# Shaping a nanobody against a ParB-like nuclease domain

How does a binder grip a surface where small nonpolar side chains lie among charged ones? Covering the nonpolar parts can pay, but burying a charge without a partner is costly. A 116-residue nanobody faced this problem on two helical stretches, and their adjoining loops, of a bacterial ParB-like nuclease domain-containing protein. All structures and binding effects here are computed estimates that would need testing at the bench.

Target: MDALASKPAVETWPVDRLRPYERNSRRHSAGQIEQIAASIRHWGWTMPILAADDGMVLAGHGRLAAGKLPGFTEVPVIVARGWTDQQKRAYVIADNRLTDASD

Starting nanobody: QVQLQESGGGLVQAGGSLRLSCAASGNIDSDYFLGWYRQAPGKEREFVAGIGVRTIYYADSVKGRFTISRDNAKNTVYLQMNSLKPEDTAVYYCAALNINTLTWYWGQGTQVTVSS

The predicted pose of the binder on its target:
């Protein structure tokens, strides 16, 4: 993909429009997800979810899972328009590795 | 794979009580969020109560009247419904959300009818 990462607008999507990337997704505990949800309730949605235009989540799987808990109907999203399937897969793999490397 | 089976529904007078049970088959561990939803005729299914590892959730319409609990040793979720109102009449569904796959599993439902 030759499209540069511009500053795409944040959109508001129903939580149900998003789908997890099923392969090679980072695992979360239910307790961790409940903590993420509590943080969102306290501070708000400070980080949008990165998603493909078909609703596949590219980054923010923990926030998606938190958004499935009661009290959330919508979530802020940045849409990776113009990405090939190969780029989307590569991004999820790279993002999971960067996330796993952090404390 | 999770299979859910509700029991305990029935007909009750307004002001009465019912206790719903949801038996799960399969391995329900601490990575599941469990809950109850309901659907009245002609309406969309709505959230009633949910229970995670750390947190319990109630819809505003049932707070103070309904209590959710779980017994992990028995793979069972309970909904104690007190001070029932005709507006609580619905089919009640047990639900389980796998936190990692974000897959919902649903029971077949149990009818609760509250007569005035």
């Amino acid at each position: 993909m030759d499209a540069l990462a511009s500053k795409p607008a944040v959109e508001t999507w129903p939580v149900d429009r998003l789908r997890p990337y099923e392969r090679n997704s980072r695992r979360h505990s239910a307790g961790q997800i409940e903590q993420i949800a509590a943080s969102i309730r306290h501070w708000g949605w400070t980080m949008p979810i990165l998603a493909a235009d078909d609703g596949m989540v590219l980054a923010g799987h923990g926030r998606l899972a938190a958004g499935k808990l009661p009290g959330f109907t919508e979530v802020p999203v940045i849409v990776a328009r113009g990405w090939t399937d190969q780029q989307k897969r590569a991004y999820v793999i790279a993002d999971n590795r960067l996330t796993d490397a952090s404390d | 794979q999770v299979q859910l089976q509700e029991s305990g529904g029935g007909l009750v007078q307004a002001g009465g009580s019912l206790r719903l049970s949801c038996a799960a088959s399969g391995n329900i561990d601490s990575d599941y969020f469990l809950g109850w939803y309901r659907q009245a005729p002609g309406k969309e299914r709505e959230f009633v109560a949910g229970i995670g590892v750390r947190t319990i959730y109630y819809a505003d319409s049932v707070k103070g009247r309904f209590t959710i609990s779980r017994d992990n040793a028995k793979n069972t979720v309970y909904l104690q419904m007190n001070s029932l109102k005709p507006e609580d009449t619905a089919v009640y569904y047990c639900a389980a959300l796998n936190i990692n796959t974000l897959t919902w599993y649903w029971g077949q439902g149990t009818q609760v009818t509250v007569s005035s």

Numbering is sequential along each chain rather than by an antibody scheme. A script chose the changes, always to the nanobody, and each variant was compared with the best design so far, the incumbent.

## 1. R54I/L102H

In CDR2, R54 lay against target G31, and its backbone hydrogen-bonded to target E34. In CDR3, L102 nestled among target P20, L64, A65 and K68. What R54I/L102H produced was essentially unaltered predicted binding, so the starting design stayed.

I54 kept the backbone bond, which needs no particular side chain. H102 touched the same patch and made a backbone hydrogen bond with K68, perhaps compensating for its greater polarity.

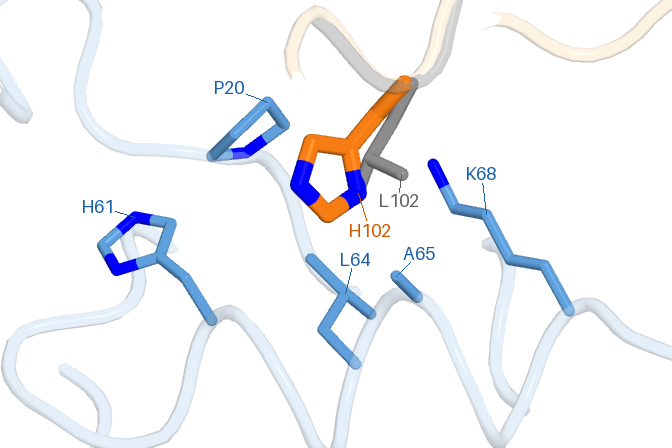
L102H beside target P20, L64, A65 and K68, with the old side chain gray, the new one orange and target residues blue. The close-ups each come from a single predicted structure, whose polar contacts are dashed; the text counts only contacts that most of the models share.

## 2. Y57Q

Y57, in CDR2, rested against target R41 and P70. The Y57Q variant's modelled grip was about as tight as before, and it was not kept.

Q57 still touched P70 and hydrogen-bonded to R41 and the P70 backbone. Polar bonds apparently substituted for the ring's packing.

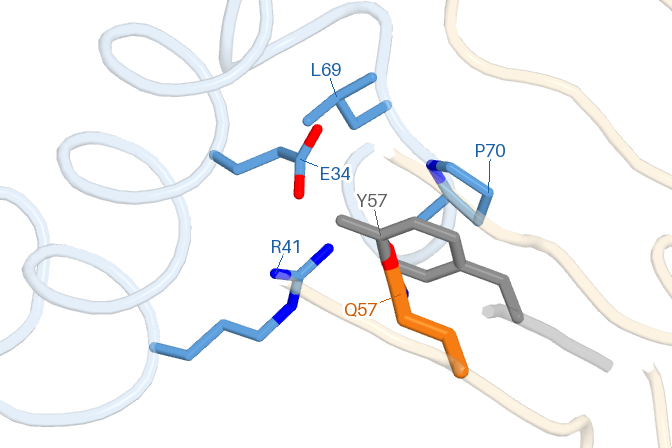
Y57Q with target E34, R41, L69 and P70.

## 3. F33L/V53I

F33, in CDR1, covered target L69 and P70, while the backbone of CDR2's V53 bonded to target E34. In the computational screen, F33L/V53I was predicted to weaken binding greatly and was discarded.

No reliable bound arrangement emerged. Losing the broad aromatic face may have mattered, but either change could have been responsible.

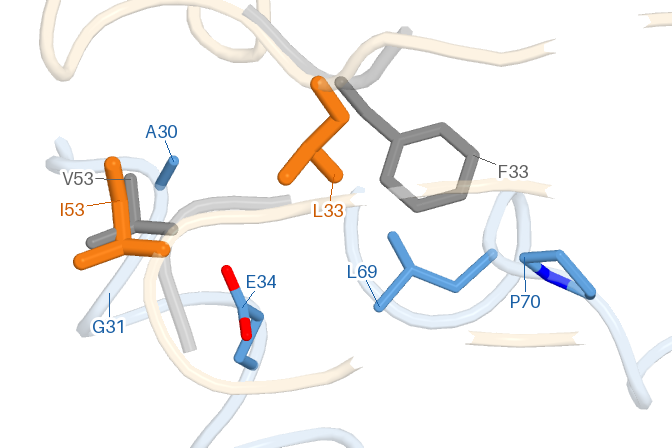
F33L/V53I with target A30, G31, E34, L69 and P70.

## 4. V53K/L102M

This pair altered V53, the backbone partner of target E34, and L102, on the target patch around L64. It was classed as strongly reducing predicted affinity, leaving the incumbent in place.

Again the nanobody could not be placed with confidence. Lysine adds charge and methionine is more flexible than leucine, but their effects could not be separated.

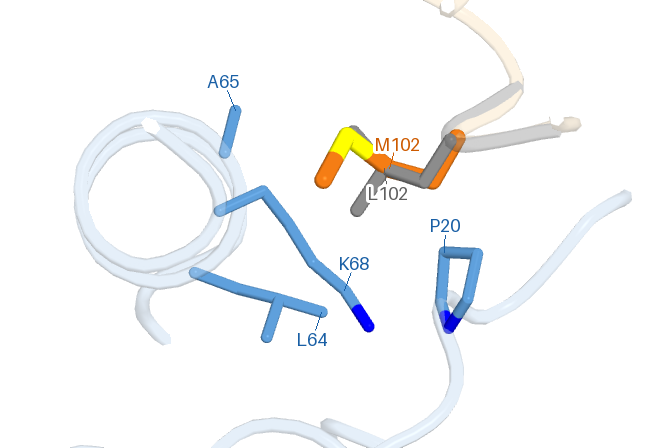
L102M, laid onto the earlier design's pose, with target P20, L64, A65 and K68.

## 5. S30H/G52H

S30 in CDR1 only grazed target A30, as G52 in CDR2 did target E34. When S30H/G52H was introduced, predicted binding declined, and the pair was dropped.

H30 remained peripheral. H52 contacted target A30, E34 and L69 and hydrogen-bonded to E34, but the backbone bonds from nanobody residues 53–55 to E34 vanished. A side chain replacing glycine probably disturbed the loop's fit.

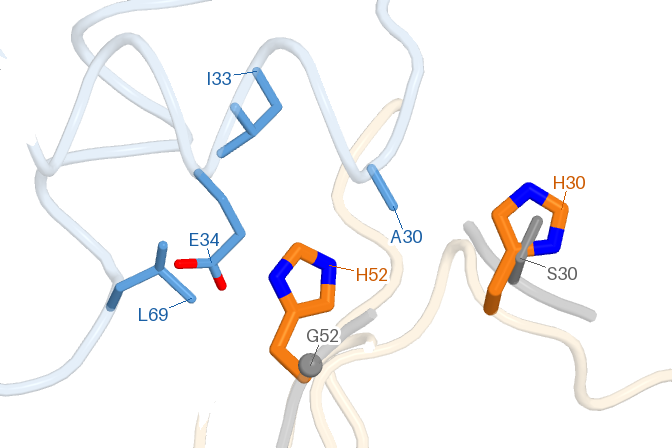
S30H/G52H with target A30, I33, E34 and L69.

## 6. Y57L/N100Q

Y57 lay against target R41 and P70, while N100, in CDR3, touched target R27 and bonded to the target's H28 backbone. My read on Y57L/N100Q was a gain in predicted affinity, and it became the incumbent.

L57 retained the tyrosine's partners, Q100 kept the H28 bond without the R27 contact, and nanobody T55 settled against target E34. The fit may have become snugger, though neither change could be credited alone.

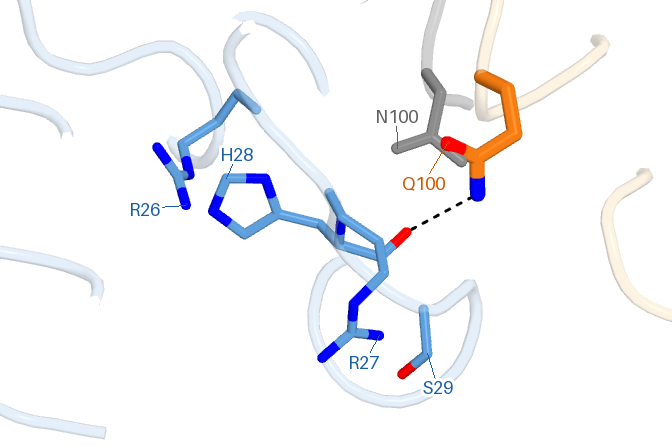
N100Q with target R26, R27, H28 and S29.

## 7. I99V

I99, in CDR3, met A30 and I33 on a target helix. What I99V produced was tighter predicted binding, and it was carried forward.

V99 touched the same residues, so the contacts did not explain the gain. Perhaps a side chain one carbon smaller sat more comfortably against the helix.

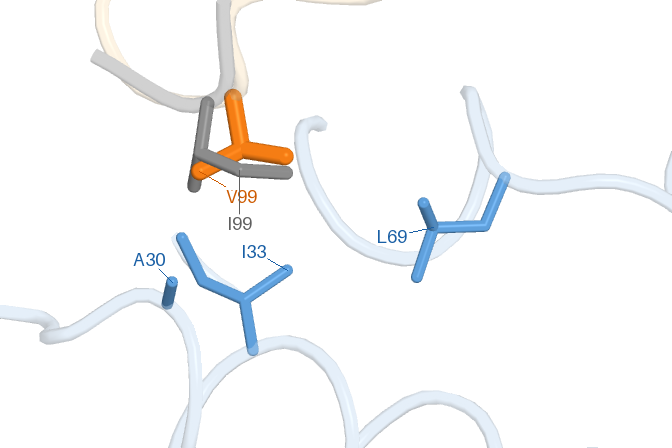
I99V with target A30, I33 and L69.

## 8. L97I/L102V

Both CDR3 leucines touched target K68, with L102 also reaching P20, L64 and A65. The L97I/L102V variant's predicted grip was far looser, and the incumbent stood.

No trustworthy complex resulted. Both replacements branch right beside the backbone, which may have spoiled the loop's shape or reach.

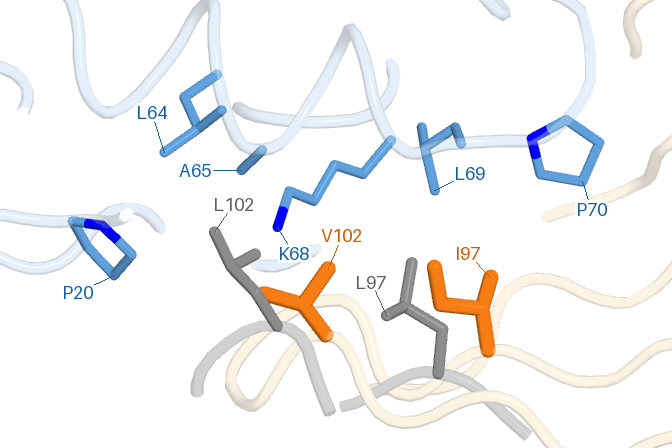
L97I/L102V with target P20, L64, A65, K68, L69 and P70.

## 9. R54K/T55H

R54 now contacted target G31, E34 and Q35, hydrogen-bonding to Q35. Its CDR2 neighbor T55 bonded to E34 through both backbone and side chain. R54K/T55H was predicted to leave binding about unchanged and was not adopted.

K54 kept the Q35 bond, while H55 traded the side-chain bond to E34 for contact with Q35. Both backbone bonds survived, which probably explains the tolerance.

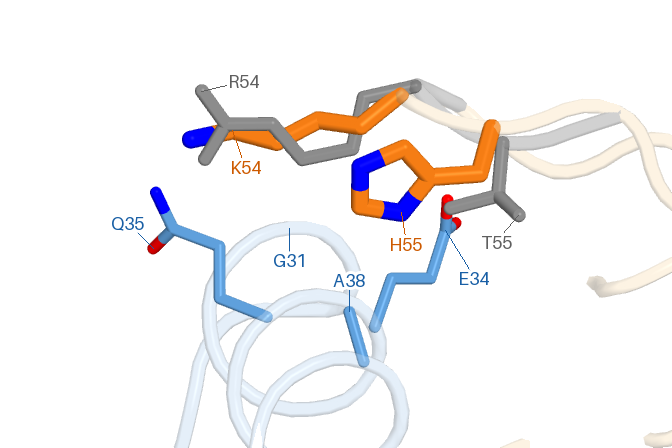
R54K/T55H with target G31, E34, Q35 and A38.

## 10. R54I/W104E

R54 lay along target G31, E34 and Q35, whereas W104, in CDR3, merely brushed target K68. The pair was classed as enhancing predicted affinity and became the incumbent.

I54 kept that packing and the backbone bond but lost the hydrogen bond to Q35. E104 made no lasting contact. Its charge might favor the target's nearby basic residues, but the source of the gain was unclear, and R54I had brought no net gain in variant 1.

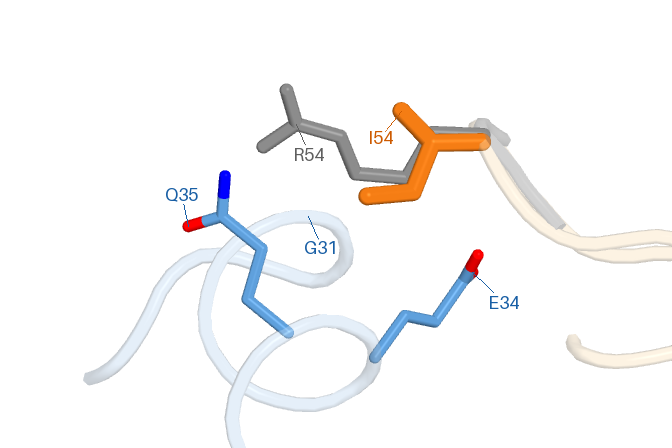
R54I with target G31, E34 and Q35.

## 11. L97Y/Q100E

L97 leaned against target K68, and Q100 bonded to the target's H28 backbone. With L97Y/Q100E introduced, predicted binding declined, so neither was kept.

Y97 touched target K68 and L69 and bonded to the A65 backbone. E100 formed a salt bridge with target R27 but lost the H28 bond. Unlike an amide, a carboxylate cannot donate a hydrogen bond, and an exposed salt bridge may have been poor compensation.

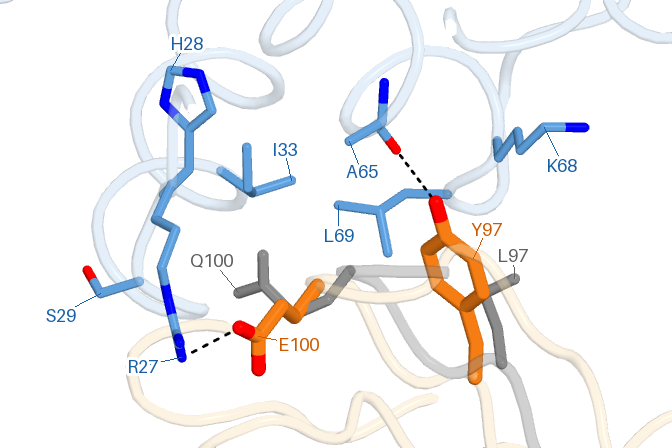
L97Y/Q100E with target R27, H28, A65, K68 and L69.

## 12. F33L/T55N

F33 covered target L69 and P70, and T55 both touched and bonded to target E34. I read F33L/T55N as a large loss of predicted affinity, and the incumbent remained.

L33 contacted target A30, E34 and L69 but not P70, and N55 kept only its backbone bond. Nanobody L57 lost target R41, and L102 lost K68. Both variants containing F33L had fared very poorly, suggesting that the ring mattered, though F33L was never tested alone.

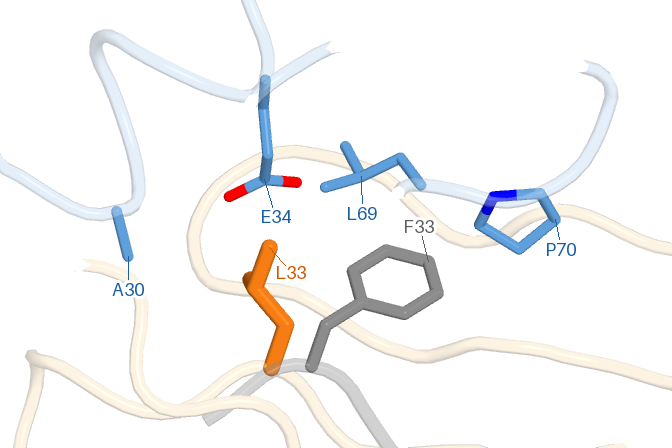
F33L with target A30, E34, L69 and P70.

## 13. L102I

L102 occupied the target patch of P20, L64, A65 and K68. What L102I produced was weaker predicted binding, so leucine stayed.

I102 had the same partners, pointing to shape as the likely cause. Branching near the backbone may fit this patch poorly, consistent with the earlier results for valine and histidine, although those came in pairs.

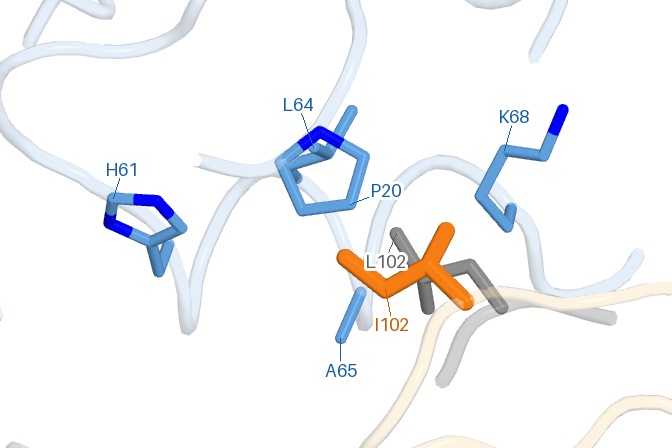
L102I with target P20, H61, L64, A65 and K68.

## 14. G52L

G52 made only glancing contact with target E34. The G52L variant's modelled grip was looser, and it was set aside.

L52 reached target E34 and L69, but nanobody V53 lost its backbone bond to E34, and I54 lost packing against G31 and E34. As with histidine, added bulk seemed to displace more useful interactions.

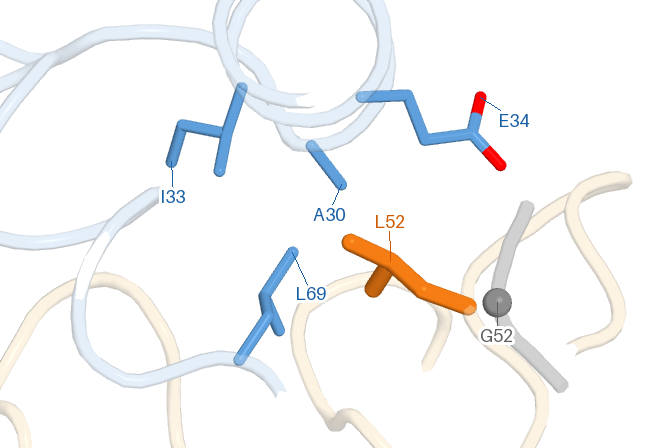
G52L with target A30, I33, E34 and L69.

## 15. L97D

L97 rested against target K68. The screen predicted that L97D would weaken binding sharply, and it was rejected.

D97 made no persistent contact, despite the lysine's opposite charge. Leucine had probably been using the lysine's hydrocarbon stem, which a short carboxylate covers poorly.

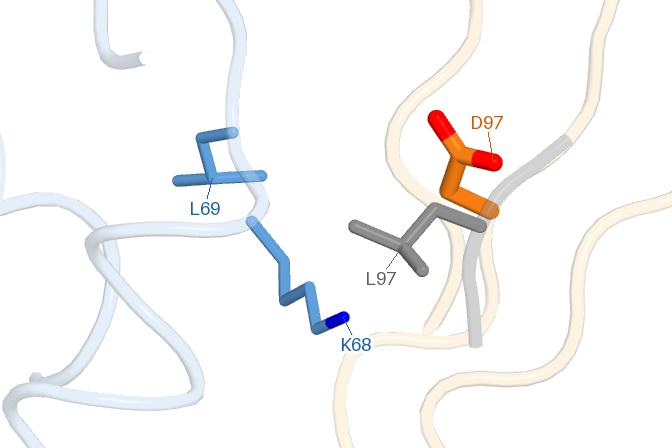
L97D with target K68 and L69.

## 16. S30M/L57W

S30 skimmed target A30, while L57 met target R41 and P70. The pair was classed as greatly reducing predicted affinity and was dropped.

M30 stayed marginal, whereas W57 spread across target A37, R41, L69 and P70. Tryptophan may have been too bulky where tyrosine had fitted, though S30M could not be excluded.

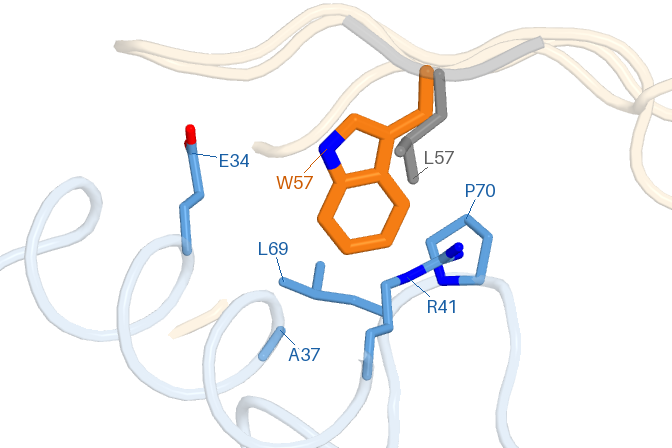
L57W with target E34, A37, R41, L69 and P70.

## 17. V53Y/L97Y

V53 bonded through its backbone to target E34, and L97 touched target K68. When V53Y/L97Y was introduced, predicted binding held roughly steady, and the incumbent was retained.

Y53 preserved the backbone bond. Y97 again touched K68 and L69 and bonded to the A65 backbone. This apparent tolerance of tyrosine made Q100E the likelier cause of the decline in variant 11.

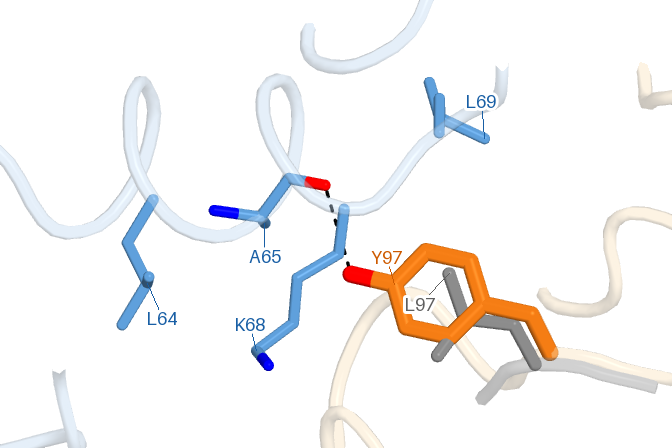
L97Y with target L64, A65, K68 and L69.

## 18. L57D

L57 lay against target R41 and P70. My read on L57D was a loss of predicted affinity, so it was not kept.

D57 hardly reached R41 and lost P70, which tyrosine, glutamine and leucine had all covered. Opposite charge apparently could not replace that packing.

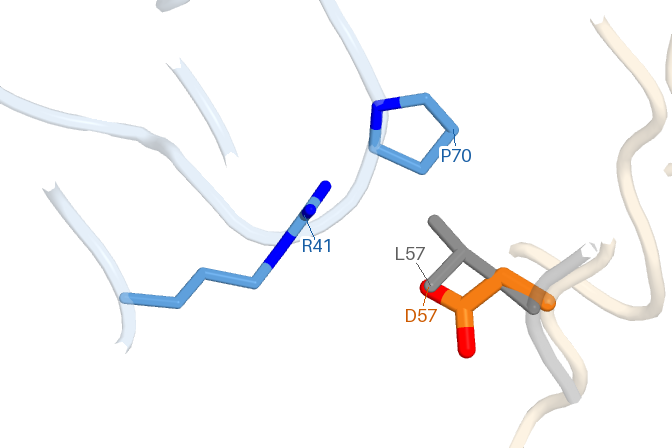
L57D with target R41 and P70.

## The best design

The overall best was variant 10, carrying R54I/Y57L/I99V/N100Q/W104E. It was predicted to bind far better than the starting nanobody, with a confidently modelled interface.

Final nanobody: QVQLQESGGGLVQAGGSLRLSCAASGNIDSDYFLGWYRQAPGKEREFVAGIGVITILYADSVKGRFTISRDNAKNTVYLQMNSLKPEDTAVYYCAALNVQTLTEYWGQGTQVTVSS

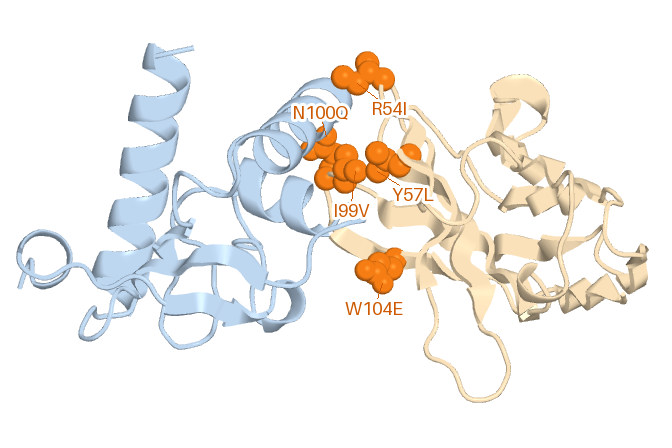
The final complex, with the target pale blue, the nanobody pale orange and side chains that differ from the start as orange spheres.

## What this target wants

The predictions favor a CDR2 whose backbone at positions 53–55 hydrogen-bonds to target E34. The side chains there allowed some variety, but position 52 was best left as glycine.

They also favor well-fitted nonpolar packing. Nanobody F33 covered target L69 and P70, joined at P70 by framework F47 and by L57, which also met R41. In CDR3, valine at 99 suited target A30 and I33, leucine or tyrosine at 97 suited K68, and leucine at 102 suited P20, L64, A65 and K68. At 100, a neutral amide bonding to the target's H28 backbone appeared preferable to an acid.

The predictions argue against bulk at 52, branching near the backbone at 102, and aspartate at 57 or 97, even beside a positive charge. Less certainly, they disfavor tryptophan at 57 and leucine at 33. New contacts were no guarantee of better predicted binding, especially when they cost the backbone bonds to E34.